Side-chain changes in a nanobody against a Rhodococcus Ig-like domain

A binder at this site must cover strands and loops where small alanine, glycine and threonine residues lie beside aromatic rings and charges of both signs, so it has to reconcile close packing with the needs of polar groups. The target is an Ig-like domain-containing protein from an unclassified Rhodococcus, and the binder is a 116-residue nanobody. Nothing here is assayed: all structures and effects on binding are model predictions.

Target sequence: MPTTTTTAPTTTPPPVTTTSEAPPPPPVEPPPPVAEPQTTYAAIGGAYYFTSPDGLFQCGIVPLSSRTEAGCQGTTTPVPPRPDDCMINWGNGIRVTNDGPAAFMCSGGVVYTSGGESMDPPLAVGATIAEGGYTCTSAENGISCANDATGHGFRIAPDSNEIY

Starting nanobody: EVQLVESGGGLVQAGGSLGLSCSASGLTVSTNVNGWYRQAPGKQREFVARIFTDGFTVYADTVKGRFTISRDNAKNTVYLQMNSLKPEDTAVYYCSSISSLGESYWGQGTLVTVSS

Modelled complex:
């Protein structure tokens, strides 16, 4: 005879489908309250993905078949005039490749993402990622990435950018 | 003609300090993005430090807190102060300067050897 219906001695919420115990409060892992210190960044498909601390830029160091590149996507101003050969979205990010200066992107969507359920880990202010011959840094003046062999790169922030 | 000339390299014991200089001619350091890189034997060149045109600086994690990049616009010179040196800092150090037009210049390098 079940003597305890729902008023059991204070303890338990009503039994759920299987057990009679209140669901345990499982989760505890609060996200870090500030940007993480630099830790190892694991490659995903050979690429390294990260976000700016404010979440406004999605970035990556990505090996492709003929080159490796580094880039960040997000809204930035100013944007140079749209080139005639860009038929899709213009100026929604900047990338640097194996050759030459960095350049604004012509892209139809976000390409610097691992595609997972969670945002890629933020690169804490003051931290760097150095992989594949590229170094990206996070600072108060934005995210910057450069090709370590040529020194070419970019800095990107919501209200400013710099190509070098 | 553009030249970047590094100086100040040498032999130093672990825990010591060394200051590098990069004197520029034919370009203006204050209008360029300037940096230091290093290459140890058998390794790829790695980023050390950068100073942007507005004077903001960034560092590789391996040197943060120990190295300081700076520039003297009147002398057209970029510096790298290296403190608390470790044997792992042994490398040829190169300065770089990159204009807003994408012109990339490099020095010939200066050797830093840190003995234990």
């Amino acid at each position: 005879m079940p003597t305890t219906t729902t008023t059991a001695p204070t303890t338990t919420p009503p039994p759920v489908t299987t057990t009679s115990e209140a669901p345990p409060p499982p989760p505890v892992e609060p996200p870090p309250p500030v940007a993480e210190p630099q830790t190892t960044y694991a490659a995903i498909g050979g690429a390294y993905y990260f976000t700016s601390p404010d979440g406004l830029f999605q970035c990556g160091i990505v090996p492709l078949s003929s080159r490796t590149e580094a880039g960040c996507q997000g809204t930035t101003t100013p944007v140079p005039p749209r080139p005639d050969d860009c038929m899709i979205n213009w100026g929604n990010g900047i990338r640097v490749t194996n050759d030459g200066p960095a350049a604004f992107m012509c892209s139809g969507g976000v390409v610097y993402t691992s595609g997972g359920e969670s945002m890629d880990p933020p690169l804490a202010v003051g931290a760097t990622i150095a992989e594949g011959g590229y170094t990206c840094t996070s600072a108060e003046n934005g995210i910057s990435c450069a090709n370590d062999a040529t020194g070419h790169g970019f800095r990107i922030a919501p209200d400013s950018n710099e190509i070098y | 003609e553009v030249q970047l000339v590094e100086s100040g390299g040498g032999l130093v014991q672990a825990g010591g300090s060394l200051g590098l200089s990069c004197s520029a001619s034919g370009l203006t350091v204050s209008t360029n993005v300037n940096g230091w890189y290093r290459q140890a034997p058998g390794k790829q060149r790695e980023f050390v430090a950068r100073i942007f045109t507005d004077g903001f600086t960034v560092y590789a994690d391996t040197v943060k807190g120990r190295f300081t990049i700076s520039r003297d616009n009147a002398k057209n010179t970029v510096y790298l102060q290296m403190n608390s040196l470790k044997p792992e800092d042994t490398a040829v150090y190169y300065c770089s300067s990159i204009s807003s037009l994408g012109e990339s210049y490099w020095g010939q390098g200066t050797l830093v050897t840190v003995s234990s």

Numbering runs sequentially along each chain, without an antibody scheme. Each round mutates the reference, meaning the best nanobody so far, which is initially the starting design.

Round 1 makes V33A+F52I. Val33 in CDR1 and Phe52 in CDR2 both rest on target Tyr164, and Phe52 also meets target Arg155. Under these mutations, predicted affinity goes down. No reliable pose emerges, perhaps because both side chains shrink around the same tyrosine.

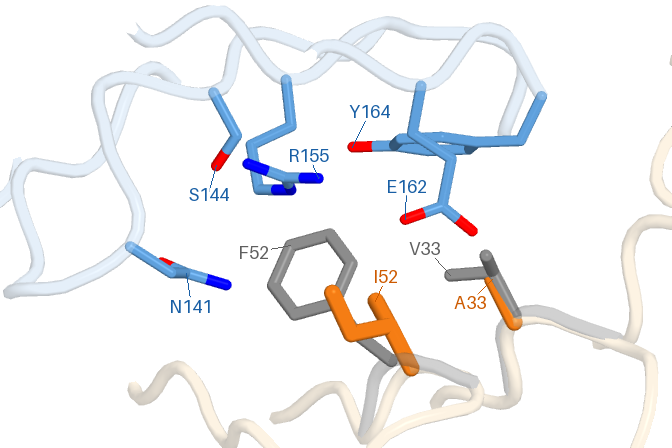
V33A+F52I overlaid on the reference pose near target Arg155, Glu162 and Tyr164, with old side chains gray, new ones orange and target residues blue. Throughout, dashed lines are the polar contacts of just the one model drawn; the text goes by what most predictions agree on, which may be fewer bonds.

Round 2 tests R50K+I98F. Arg50 in CDR2 lies against target Tyr164, and Ile98 in CDR3 against target Gly151 and Tyr164. Together, the changes decrease modelled affinity. The placement is uncertain; a rigid phenyl ring may fit poorly at 98, but the lysine could also be responsible.

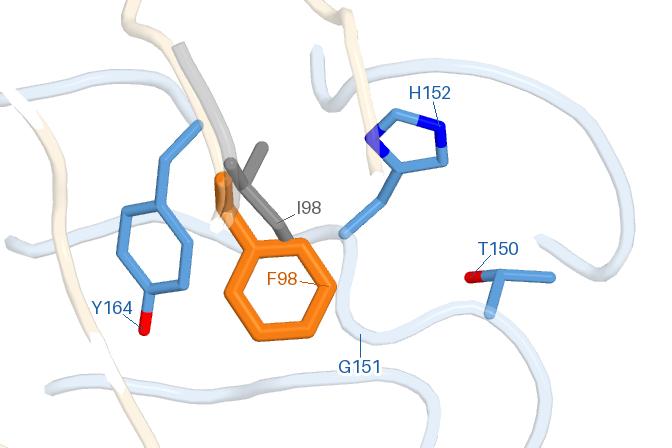
I98F overlaid on the reference pose near target Gly151, His152 and Tyr164.

Round 3 introduces S104R in CDR3, where the serine hydrogen-bonds to the backbone of target Thr150. The model expects binding to fall. It settles on no pose, and arginine may be too long for a position so near the target's main chain.

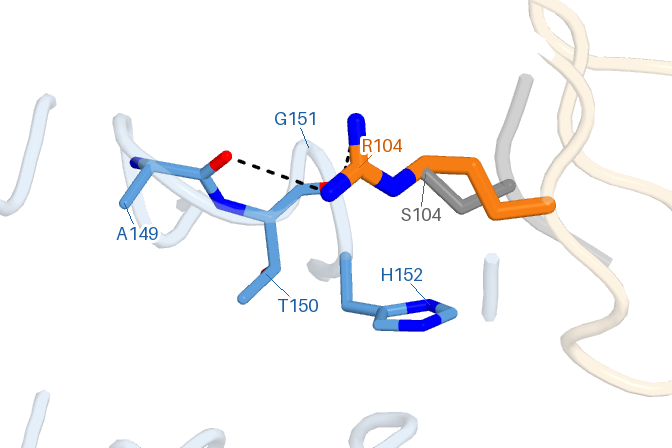
S104R beside target Ala149, Thr150, Gly151 and His152.

Round 4 combines V33I+S104F, changing the binder's contacts with target Tyr164 and Thr150, respectively. Predicted binding strength seems lower than for the reference. The complex is not confidently modelled. Both residues grow, so crowding at either is plausible.

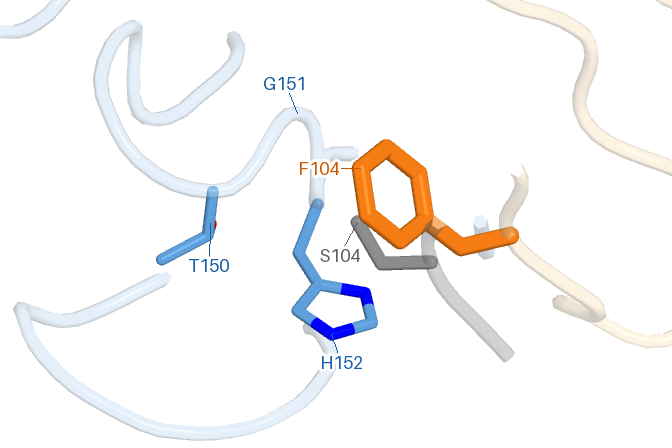
S104F beside target Thr150, Gly151 and His152.

Round 5 alters the same two contacts with V33F+S104Q. The pair gives a computed affinity that is compromised. No dependable pose results. Glutamine can still donate a hydrogen bond, but its longer reach, or the new ring at 33, may not fit.

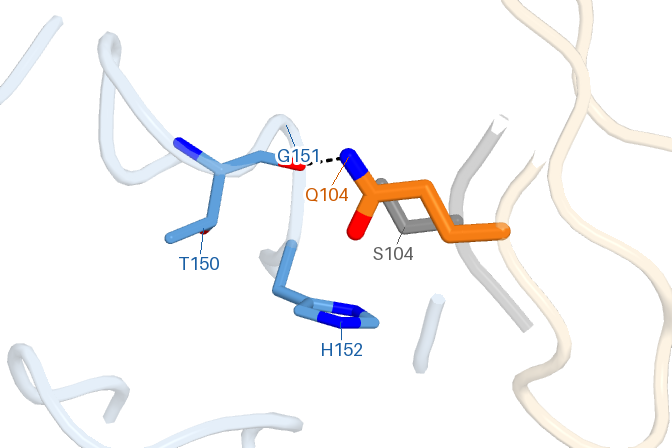
S104Q beside target Thr150, Gly151 and His152.

Round 6 makes T53I+S104T. Thr53 in CDR2 hydrogen-bonds to target Glu162, and Ser104 to the target's Thr150 backbone. Grafting these onto the reference loosens its predicted grip. The pose is unresolved. Isoleucine has no hydroxyl for the glutamate, and threonine adds a branch at 104; either could matter.

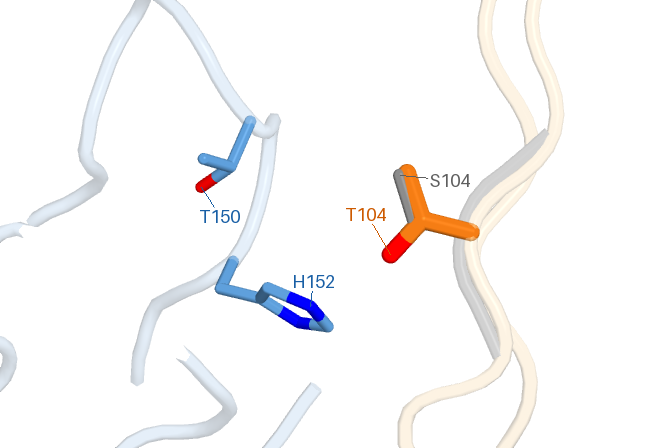
S104T overlaid on the reference pose near target Thr150 and His152.

Round 7 tests Y59V+G102R. Tyr59 in CDR2 only grazes target Thr128, while Gly102 in CDR3 hydrogen-bonds through its backbone to target His152. Under this pair, predicted affinity goes up sharply, and the variant becomes the reference. The pose shifts: Arg102 packs against target Pro101 and Ile163, Val59 remains marginal, and binder Val58 leaves target Thr137. Arginine's aliphatic stem may cover nonpolar surface that glycine cannot, although neither mutation is tested alone.

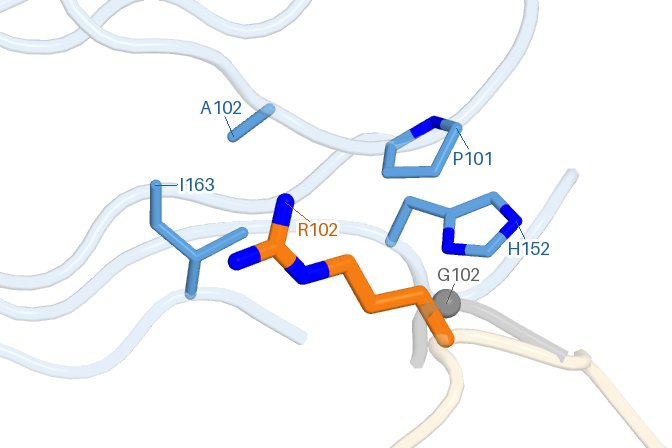
G102R among target Pro101, Ala102, His152 and Ile163.

Round 8 introduces I51N+F56G in CDR2. Ile51 has no stable target contact, whereas Phe56 lies on target Ala139 and Asn141 in the starting complex. The changes greatly decrease modelled affinity. No convincing pose remains. Glycine removes the ring's packing, and asparagine may unsettle the nanobody's own fold.

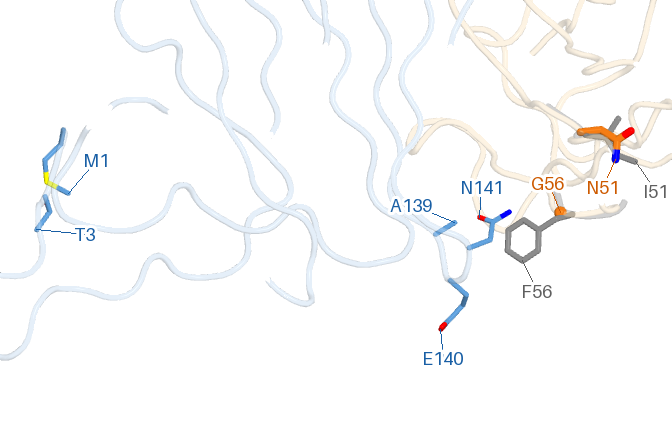
I51N+F56G near target Ala139, Glu140 and Asn141.

Round 9 makes R50Y+T57Y in CDR2, where Arg50 contacts target Tyr164 and Thr57 has no lasting partner. The model expects binding to fall steeply. It cannot place the binder with confidence, possibly because one or both rings are too bulky.

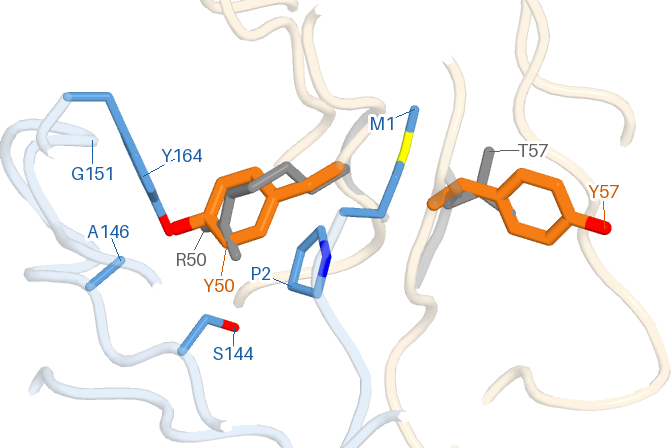
R50Y+T57Y overlaid on the reference pose near target Ser144, Ala146 and Tyr164.

Round 10 tests F56N+T57S, replacing the ring that meets target Ala139 and Asn141 and its noncontacting neighbor. Predicted binding strength seems far lower than for the reference. The pose is again uncertain. Rounds 8 and 10 both remove Phe56, which suggests that its ring matters without isolating it.

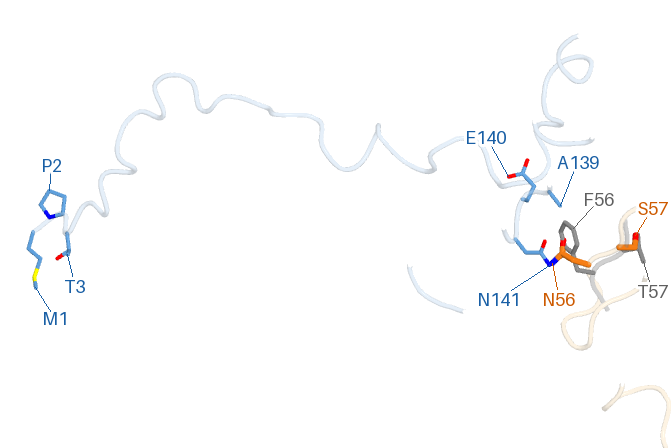
F56N+T57S near target Ala139, Glu140 and Asn141.

Round 11 applies S104R to the current reference, in which Ser104 both bonds to the target's Thr150 backbone and packs against target His152. The mutation gives a computed affinity that is severely compromised. No reliable pose is found, and the repeat on a second background supports limited room here.

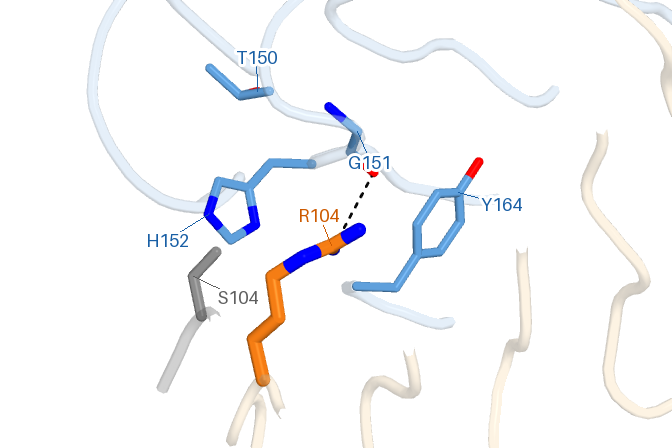
S104R beside target Thr150, Gly151, His152 and Tyr164.

Round 12 combines R102L+S104A. Arg102 rests on target Pro101 and Ile163, and Ser104 engages target Thr150 and His152. Grafting the pair onto the reference improves its predicted grip, and both mutations are kept. In a shifted pose, Leu102 retains arginine's partners and adds target Tyr164, while Ala104 only brushes Thr150 and His152. Binder Phe56 gains packing on target Glu140, and binder Asp61 a backbone hydrogen bond to target Thr128. Leucine plausibly suits this nonpolar patch, and the serine's hydrogen bond appears dispensable.

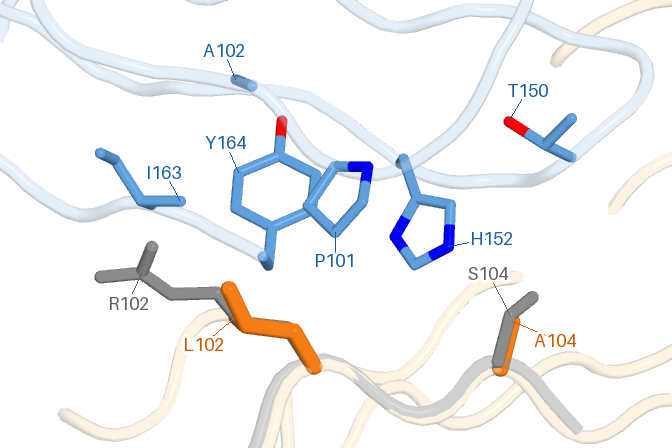
R102L+S104A among target Pro101, Thr150, His152, Ile163 and Tyr164.

Round 13 makes F52L+V59L. Phe52 packs against target Arg155 and Tyr164, and Val59 skims target Thr128. Under these mutations, predicted affinity goes down sharply. Leu52 makes only glancing contact with target Asn141, Arg155, Glu162 and Tyr164, and Leu59 stays peripheral. The pose moves, losing the Glu140 and Thr128 gains of round 12, although binder Arg50 now hydrogen-bonds to Tyr164 and binder Ile98 reaches target His152. Leucine probably cannot replace a flat aromatic face against arginine and tyrosine.

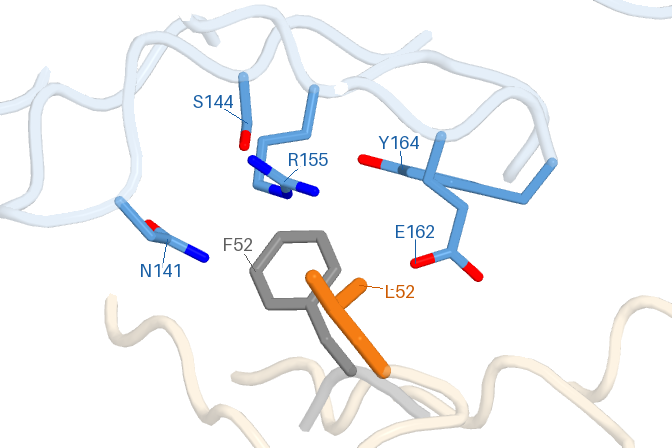
F52L near target Asn141, Arg155, Glu162 and Tyr164.

Round 14 tests R50Q+I98A. Both original residues lean on target Tyr164, and Ile98 also covers target Gly151. The changes greatly decrease modelled affinity. No trustworthy pose emerges. Alanine may leave a gap at 98, though glutamine's share is unknown.

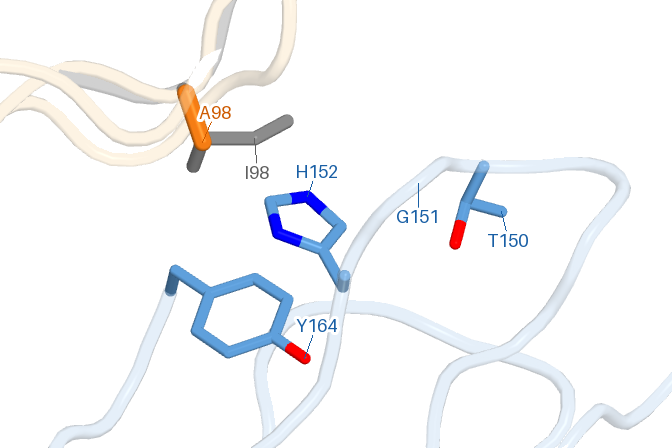
I98A overlaid on the reference pose near target Gly151, His152 and Tyr164.

Round 15 introduces R50V, replacing the arginine that lies against target Tyr164. The model expects binding to rise, and the variant becomes the reference. Val50 hardly reaches Tyr164, but the pose adjusts so that binder Tyr37, Phe47 and Phe52 gain packing on target Gly151, Ala146 and Glu162, respectively. Binder Phe56 loses target Glu140, and binder Trp106 loses a hydrogen bond to the target's Thr150 backbone. A compact, uncharged residue may let its neighbors seat better; the lysine, tyrosine and glutamine tried earlier are all larger, and each accompanied another mutation.

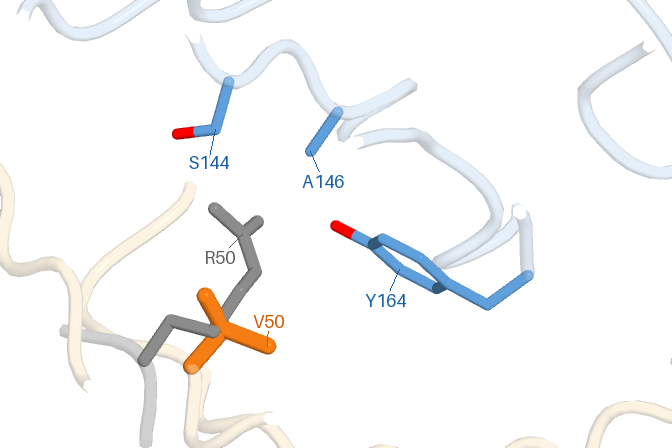
R50V near target Ser144, Ala146 and Tyr164.

Round 16 combines F52E+V59L. Phe52 now packs against target Arg155, Glu162 and Tyr164, and Val59 lightly touches target Thr128 and Thr137. Predicted binding strength seems far lower than for the reference. No firm pose is obtained. Glutamate might pair with Arg155, but it sacrifices the ring and brings negative charge near Glu162. As in round 13, V59L may contribute.

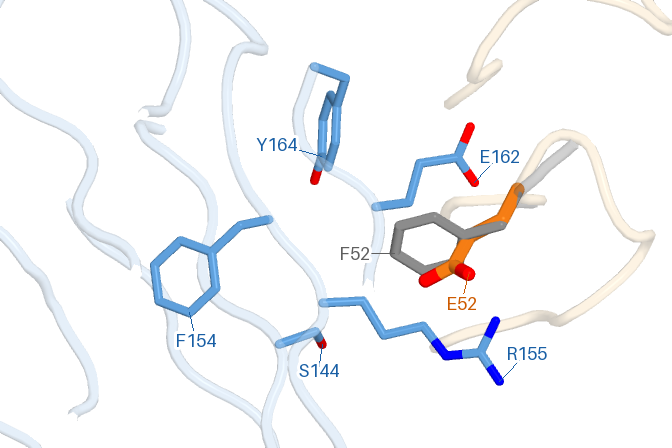
F52E overlaid on the reference pose near target Arg155, Glu162 and Tyr164.

The best design is that of round 15, carrying R50V+Y59V+G102L+S104A relative to the start. Its predicted binding is far better than the starting nanobody's, and its interface is modelled with confidence.

Final nanobody: EVQLVESGGGLVQAGGSLGLSCSASGLTVSTNVNGWYRQAPGKQREFVAVIFTDGFTVVADTVKGRFTISRDNAKNTVYLQMNSLKPEDTAVYYCSSISSLLEAYWGQGTLVTVSS

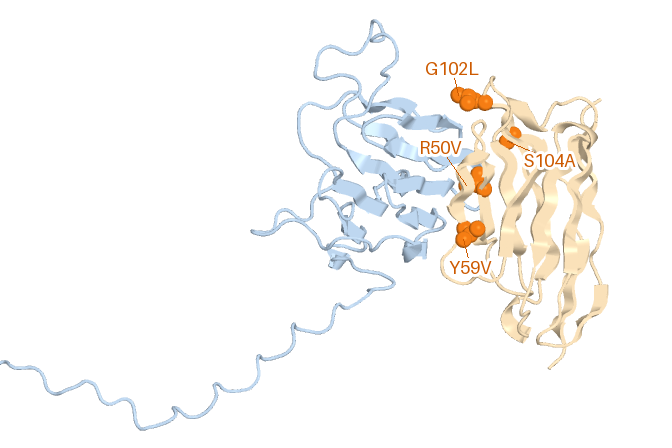
The whole final complex, with the target pale blue, the binder pale orange and side chains that differ from the start as orange spheres.

The predictions favor a binder that surrounds target Tyr164 with nonpolar side chains: valine at 33, phenylalanine at 52, isoleucine at 98 and leucine at 102, which also covers target Pro101 and Ile163. At the charged edge, binder Thr53 hydrogen-bonds to target Glu162, while binder Asp54 forms a salt bridge with target Arg155 and binder Phe56 packs against it. Framework residues, never mutated here, complete the interface: Tyr37, Arg45, Phe47 and Trp106 engage the target's Ala146 to Gly151 stretch, and Asp61 and Lys64 meet its Gly126 to Thr128.

The predictions also favor small side chains at binder positions 50 and 104, namely valine and alanine. Arginine at 104 is the clearest thing to avoid. Removing the rings at 52 or 56, removing the hydroxyl at 53, and resizing 33 or 98 also look unfavorable, although that evidence comes entirely from paired mutations.